Shaping a minibinder for Immunity protein 44

How does a small helical protein hold on to a surface that mixes charged, polar and greasy side chains? Burying a charge costs water contacts that a partner must replace, while covering a hydrophobic patch pays only if the shapes agree. Our target, Immunity protein 44 of a polymorphic toxin system from Bacteroidota, poses both problems, with acidic helices beside strands that carry leucines and tyrosines.

The target sequence is: MIGYYLNTGDEQGSEMFSPYVWGDSGLGQLIKRRTSGKSYGSDLDLLLIKFYIEGKFSSYLPLEPKLGNYTSRSKDIGIDIAVTKELFHSRNEFERREFVVDSTLNAVELIRDKLKKKKLNIDFDALISDLNEISADYLKKKEPYGI

The starting binder, 94 residues long, is: MSEIKHMARVLFDVGISDSEIAQVKDVIKEKAKEFKKAKSDKAKARVIIKLVLKVIKKLGLPDDEAKFIKRIALHYIEDNYPGFAEALADEFGL

Here is the predicted structure of the unmutated complex.
Amino acid sequence: MIGYYLNTGDEQGSEMFSPYVWGDSGLGQLIKRRTSGKSYGSDLDLLLIKFYIEGKFSSYLPLEPKLGNYTSRSKDIGIDIAVTKELFHSRNEFERREFVVDSTLNAVELIRDKLKKKKLNIDFDALISDLNEISADYLKKKEPYGI
Amino acid sequence: MSEIKHMARVLFDVGISDSEIAQVKDVIKEKAKEFKKAKSDKAKARVIIKLVLKVIKKLGLPDDEAKFIKRIALHYIEDNYPGFAEALADEFGL
């Protein structure tokens, strides 16, 4: 499963970013629906992409991948992506959707590269293929009128 | 005031949608009151887990989706209330 978690440090940043991820038409909801019941290998229970908003950062690259486990019953891989409010405010609604897509795809590619040496049973080819199809459908949605 | 917005933000942060939020405003208000009364970080984290569980039940979410949201909520707890996620997962059978 691929999930998103918003850790913005304030409500304003979370409310600004959340519609593009967890809103009804958000990328996170579309991924959740399209990947429900799928497995991408025995070494991945949850891939968690965590956006957090800091005023100093403009990078969306992961800080580091980590394998998470809260109850020792599952394998979670987390990626932290720093985003500034200025970075997001400078974008129109379509560009914000592109940013969320690009951040997601880049994060998955970086995780594959960083974890290559660990020889984990993760079907990254299937995962990336599904994310590309879902992202293409997500980006085809008509933008609200800007007038 | 801010407790209601805080509970709604938690739900957005863990994957509840706009339309789903609209269906659970009574739960959000109830848990906002409980959150205001919570005196410790552990008690606050417990309210957040109860919020998520009650929302899952009220929305009738499928089991696989429910498991997903519960897992994200434990990550939220670890980041915002460090040290309590494992104990609370055990308490609620997560």

Every structure and every effect on binding here is a computed estimate, presumably reasonable but never measured.

At the outset, binder helix 1 lies against target Leu6, Asp10, Ser14 and Ser18, and the following loop reaches target Asp24. Binder helix 4 crosses the target's strands near Tyr5, Leu46 and Leu48. Each design edits the best binder so far, which we call the parent sequence.

So if I introduce Ile72→Gly in helix 4, does binding go down?

Prediction: No, it holds steady. The isoleucine rests against target Tyr5 and Leu48, whereas glycine only grazes Tyr5, and binder Asn80 loses its hydrogen bond to that tyrosine. Apparently this hydrophobic contact is worth less than it looks. We keep the parent sequence.

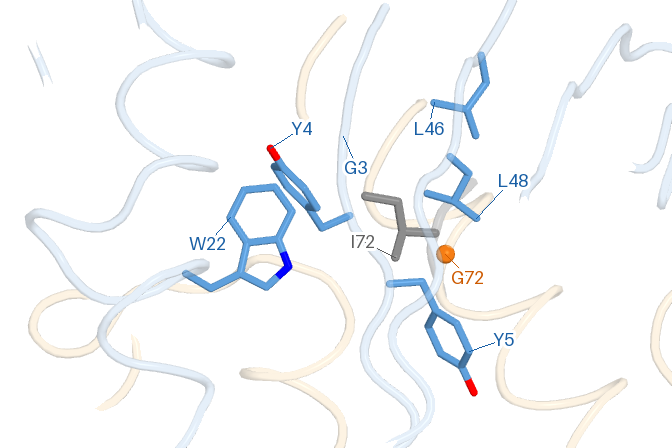
Ile72→Gly near target Tyr5, Trp22 and Leu48, with the old side chain in gray, the new residue in orange and target residues in blue. Dashes in these pictures mark polar contacts in a single prediction; the text counts only contacts that most of the models share.

Is the design with Arg9→His and Phe12→Leu, both in helix 1, better, worse or the same as the parent sequence?

Prediction: The same. Position 9 trades target Asp10 and Ser14 for Glu11 and Glu15, and position 12 leaves target Ser18 for a backbone hydrogen bond with target Trp22. Binder Lys5 gains a salt bridge to target Glu15, but binder Phe68 loses some packing. Gains and losses may cancel, and neither edit is kept.

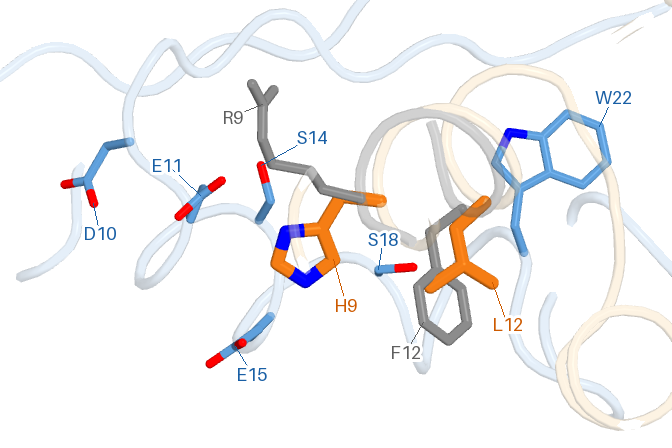
Arg9→His and Phe12→Leu with target Glu11, Ser14, Glu15, Ser18 and Trp22.

Does Phe12→Leu, paired with Glu78→Leu in helix 4, leave binding intact?

Prediction: Yes, essentially untouched. Leu12 lies against target Ser18 and Leu78 against target Tyr70, just as their predecessors do, so neither contact seems to need the original ring or charge. Binder Asp79 adds a hydrogen bond to target Asn7 without evident benefit, and the parent sequence stands.

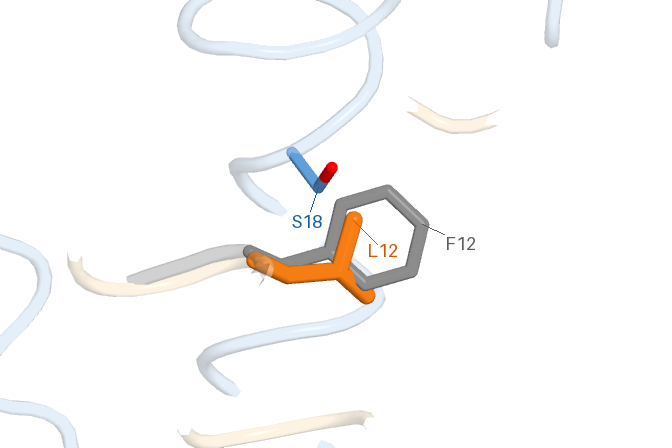
Phe12→Leu beside target Ser18.

If I put His6→Lys and Arg9→Lys into helix 1, does binding go down?

Prediction: No, it stays level. Position 6 has no lasting contact with the target in either form. Lys9 keeps the positive charge and the contact with target Ser14 but lets go of target Asp10, which seems to matter little. We leave both edits behind.

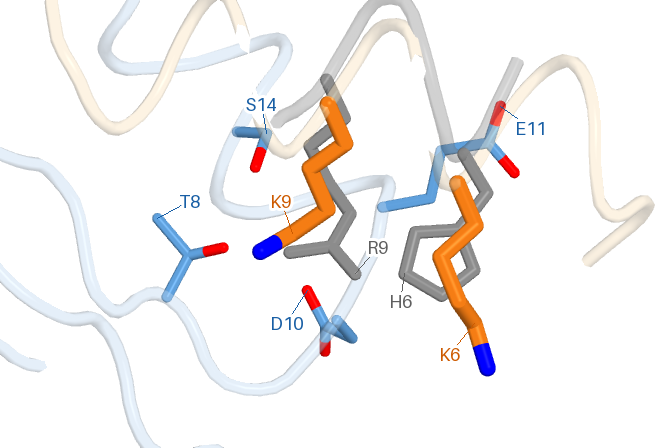
His6→Lys and Arg9→Lys with target Thr8, Asp10, Glu11 and Ser14.

How does Lys5→Arg in helix 1, with Ile16→Phe in the next loop, compare with the parent sequence?

Prediction: About the same. Arginine settles against target Glu11, which lysine only brushes, while position 16 stays at the fringe of target Trp22. Meanwhile binder Tyr76 and Asn80 lose their contacts with target Tyr5, perhaps offsetting any gain. Nothing carries forward.

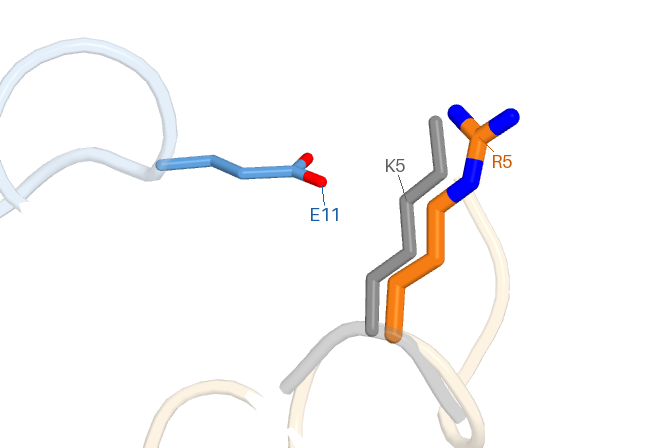
Lys5→Arg beside target Glu11.

Do Phe12→Arg and Asp13→Asn in helix 1 leave binding intact?

Prediction: Yes, and they improve it. Position 12 gives up its contact with target Ser18 and forms a salt bridge with target Glu11. Position 13 still leans on target Leu6, but now hydrogen-bonds to that residue's backbone instead of to target Ser14. Adding a positive charge and removing a negative one plausibly suits this acidic stretch, and asparagine can donate hydrogen bonds where a carboxylate only accepts them. We cannot divide the credit, and both edits enter the parent sequence.

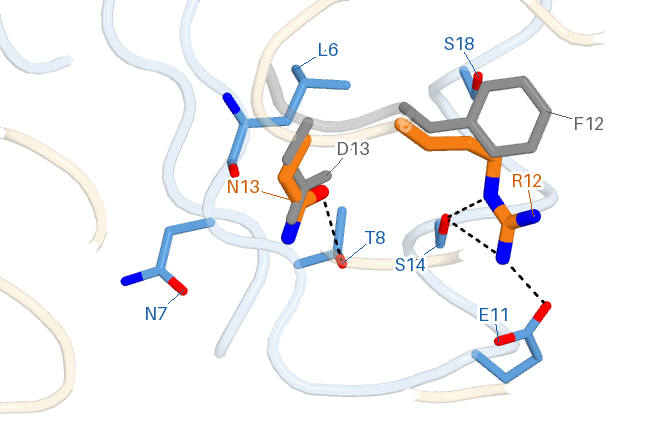
Phe12→Arg and Asp13→Asn with target Leu6, Glu11, Ser14 and Ser18.

So if I now introduce Lys5→His and Ile72→Thr, does binding drop?

Prediction: No, it holds. His5 sits more fully against target Glu11 than lysine does. The smaller, more polar Thr72 keeps target Tyr5 but loses target Leu48, again suggesting that hydrophobic bulk is dispensable here. The parent sequence is unchanged.

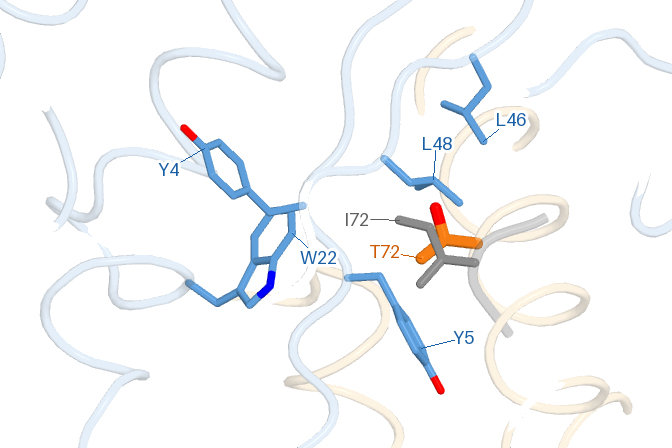
Ile72→Thr among target Tyr5, Trp22, Leu46 and Leu48.

Is the design with Ile72→Leu and Leu74→Ile, both in helix 4, better, worse or the same?

Prediction: The same. Each edit moves a branch point without changing size. Leu72 retains target Leu48 and loses target Tyr5, the reverse of threonine, while position 74 goes from no stable contact to a glancing one with target Thr71. Neither edit is adopted.

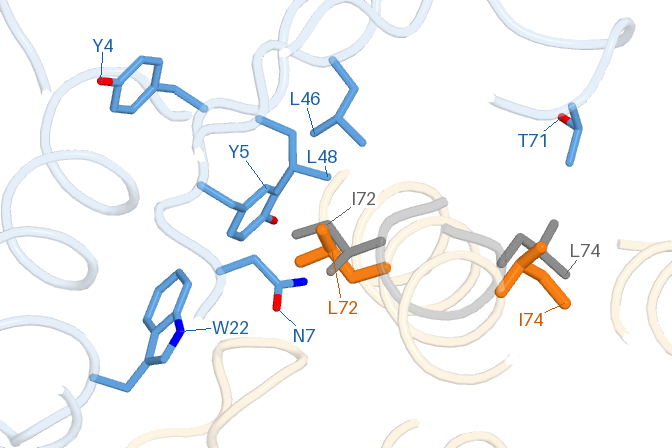
Ile72→Leu and Leu74→Ile with target Tyr5, Leu48 and Thr71.

Does Pro62→Asp, in the loop before helix 4, leave binding intact?

Prediction: Yes, much as it is. Neither residue engages the target steadily, although binder Phe68 picks up a contact with target Lys32. The loop appears to tolerate a charge in place of a rigid ring, but with no advantage, proline stays.

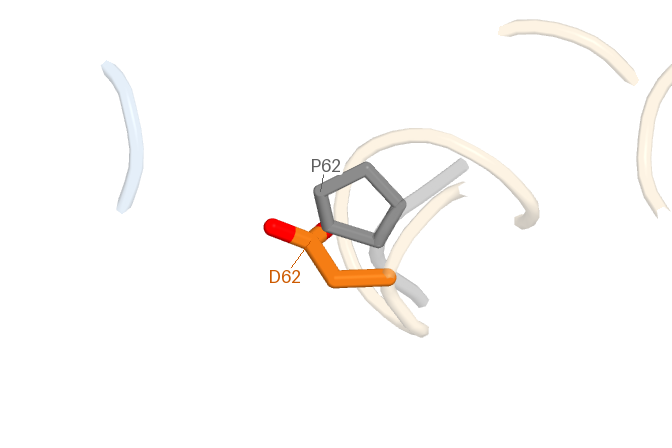
Pro62→Asp, with no target residue near enough to draw.

If I combine Arg9→Lys with Asp18→Trp in helix 2, does binding go down?

Prediction: Yes, it drops. In this parent sequence, Arg9 lies along target Asp10, Glu11 and Ser14 and forms a salt bridge with Glu11, whereas lysine only skims that region. Trp18 actually makes more contact than aspartate, covering target Ser18 and Pro19 and hydrogen-bonding to Ser18. The lost bridge is a plausible cause, since lysine is tolerated in the starting binder, where there is no such bridge to lose. The tryptophan may also be responsible, and both edits are discarded.

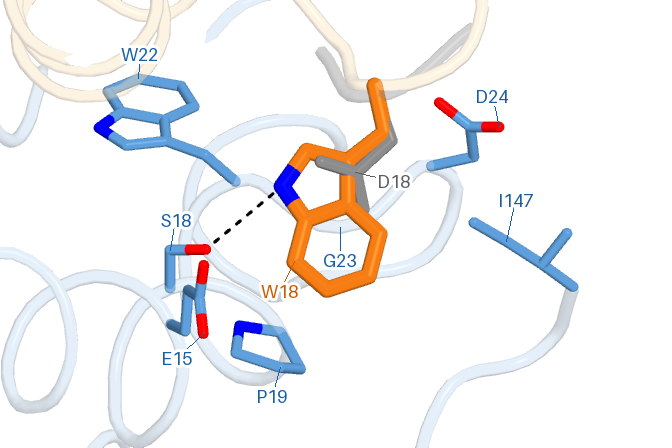
Asp18→Trp with target Ser18, Pro19, Trp22 and Asp24.

Is Phe68→Leu, alone in helix 4, better, worse or the same as the parent sequence?

Prediction: Better. Phenylalanine touches target Met1 and Leu46, while leucine touches target Met1 and Lys32. Packing also appears between binder Ile72 and target Trp22, binder Lys67 and target Met1, and binder Ser17 and target Asp24. Some polar links go, including the salt bridge from binder Arg71 to target Asp45. A smaller hydrophobic side chain may let the surfaces settle together more comfortably. Here the credit belongs to a single edit, and Leu68 joins the parent sequence.

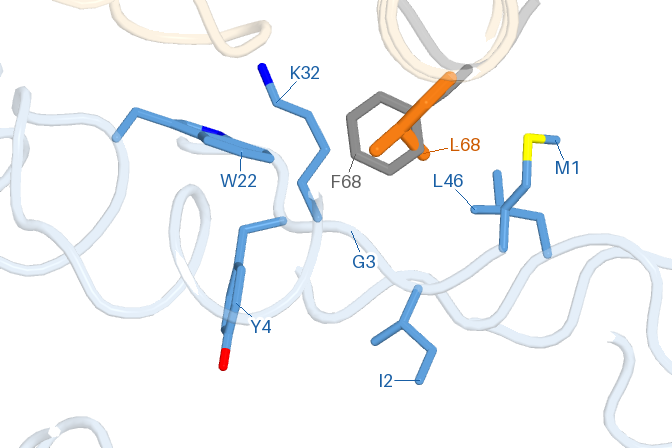
Phe68→Leu among target Met1, Trp22, Lys32 and Leu46.

Do Arg9→Asn and Leu68→Trp leave binding intact?

Prediction: No, they impair it. Asn9 offers target Glu11 a hydrogen bond in place of arginine's salt bridge and broad contact. Trp68 keeps target Met1 but leaves target Lys32 for Asp45 and Leu46. Binder Asn13 and Ser17 also lose their hydrogen bonds to target Leu6 and Asp24, respectively. Too much bulk at 68 and a lost bridge at 9 both fit what we have seen, so we cannot single out either. The parent sequence stands.

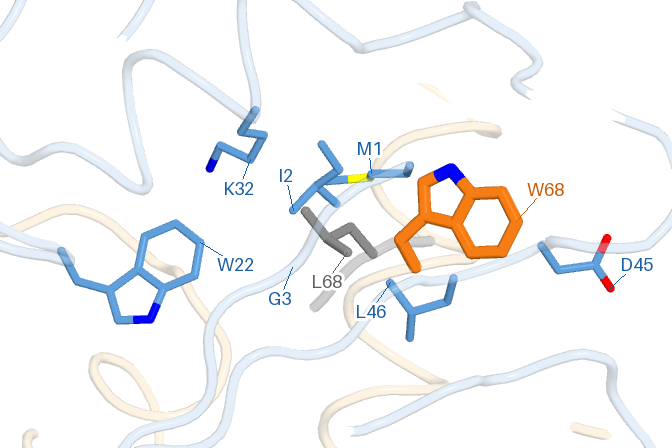
Leu68→Trp with target Met1, Lys32, Asp45 and Leu46.

So if I introduce Glu65→Gln in helix 4 and Glu86→Asp in helix 5, does binding fall?

Prediction: No, it holds steady. Gln65 stays against target Lys32 but gives up the salt bridge, and the shorter Asp86 still reaches target Thr71. An ion pair can repay little more than the cost of shedding its water, which may be the case here. We keep neither edit.

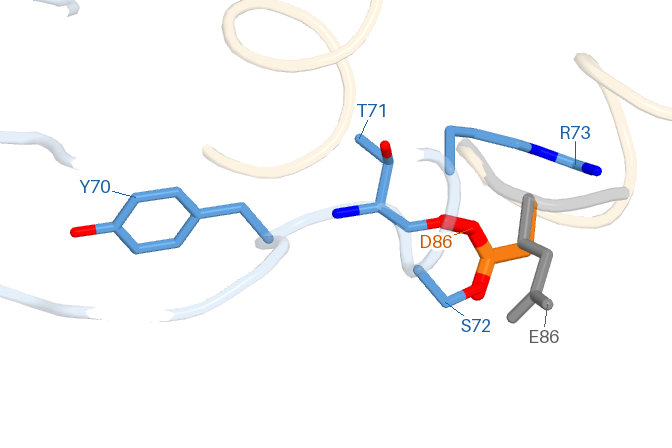
Glu86→Asp near target Tyr70, Thr71 and Arg73.

Do Asp79→His and Asn80→Arg in helix 4 make the design better, worse or the same?

Prediction: The same. Asp79 hydrogen-bonds to target Tyr5 and Tyr52 and pairs with target Lys50. Histidine instead nestles against both tyrosines and hydrogen-bonds to target Asn7. Arg80 loses asparagine's hydrogen bond to target Tyr5 and finds no regular partner. Ring packing may compensate for the missing polar links, but the parent sequence remains.

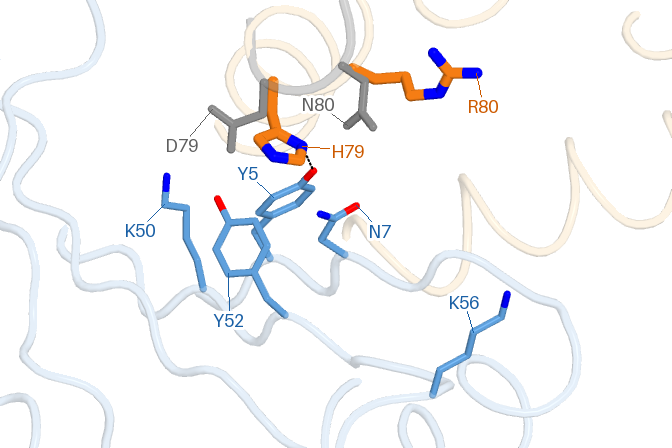
Asp79→His and Asn80→Arg with target Tyr5, Asn7, Lys50 and Tyr52.

Does Leu74→Met in helix 4 leave binding intact?

Prediction: Yes, essentially unchanged. Branched leucine and flexible methionine both lie against target Tyr70, which seems indifferent to the difference in shape. Leucine stays.

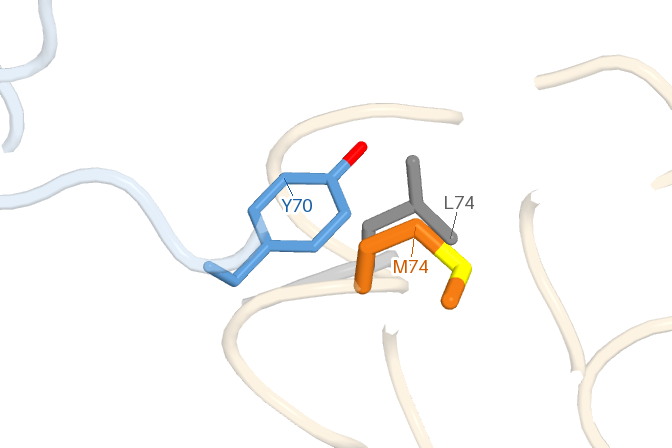
Leu74→Met beside target Tyr70.

If I introduce Met7→Leu in helix 1 together with Ile72→Gly, does binding go down?

Prediction: No, it goes up. Position 7 has no persistent target contact before or after. Ile72 touches target Tyr4, Tyr5, Trp22 and Leu48, whereas glycine scarcely reaches Tyr5. Elsewhere, binder Lys67 gains a salt bridge with target Asp45, and binder Asp18 and Ser19 gain backbone hydrogen bonds with target Asp24, while other contacts disappear, including that of binder Leu68 with target Lys32.

These contacts do not readily explain the gain. Glycine alone is neutral in the starting binder, so the benefit could come from Leu7 adjusting the binder's own packing, from glycine suiting the newer parent sequence, or from both. Both edits are kept.

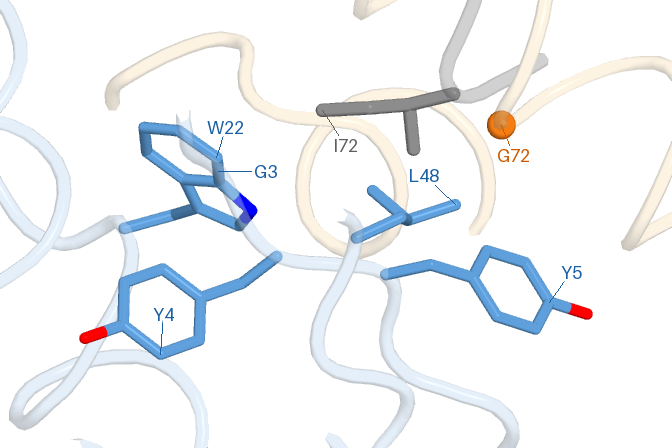
Ile72→Gly with target Tyr4, Tyr5, Trp22 and Leu48.

The best design overall therefore carries Met7→Leu, Phe12→Arg, Asp13→Asn, Phe68→Leu and Ile72→Gly. It is predicted to be a far better binder than the start, and its interface is modelled with confidence.

Its sequence is: MSEIKHLARVLRNVGISDSEIAQVKDVIKEKAKEFKKAKSDKAKARVIIKLVLKVIKKLGLPDDEAKLIKRGALHYIEDNYPGFAEALADEFGL

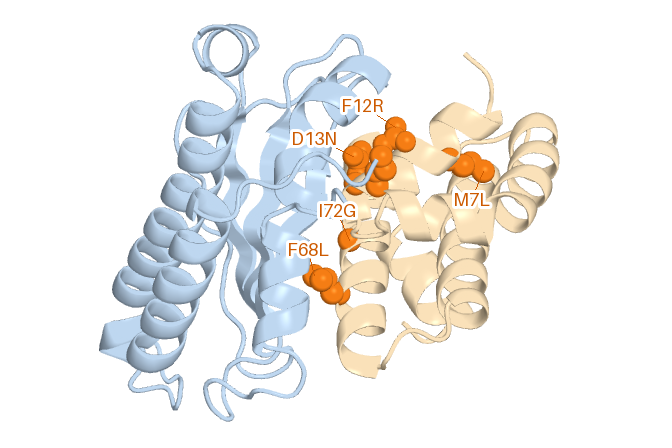
The whole final complex, with the target in pale blue, the binder in pale orange and side chains that differ from the start as orange spheres.

What, then, does this target want? On binder helix 1, the predictions favor long positive side chains and a neutral amide. Arg9 and Arg12 both pair with target Glu11, while Asn13 hydrogen-bonds to target Thr8 and the backbone of target Leu6, though Arg12 and Asn13 are tested only together. Just beyond, the binder's small polar Ser17 and Ser19 hold target Asp24.

On binder helix 4, the predictions favor a medium-sized hydrophobic residue at 68, where leucine meets target Met1, Gly3 and Trp22. Position 72 needs no side chain, and the best design combines glycine there with Leu7. Binder Lys67 and Arg71 pair with target Asp45 and Asp76, and binder His75 and Tyr76 cover target Tyr5, although no edit tests these four. Binder positions 65, 74, 79 and 86 tolerate the alternatives tried. What the predictions disfavor is shortening Arg9 once it bridges to target Glu11 while also placing a bulky tryptophan at binder position 18 or 68, even when the ring makes new contacts.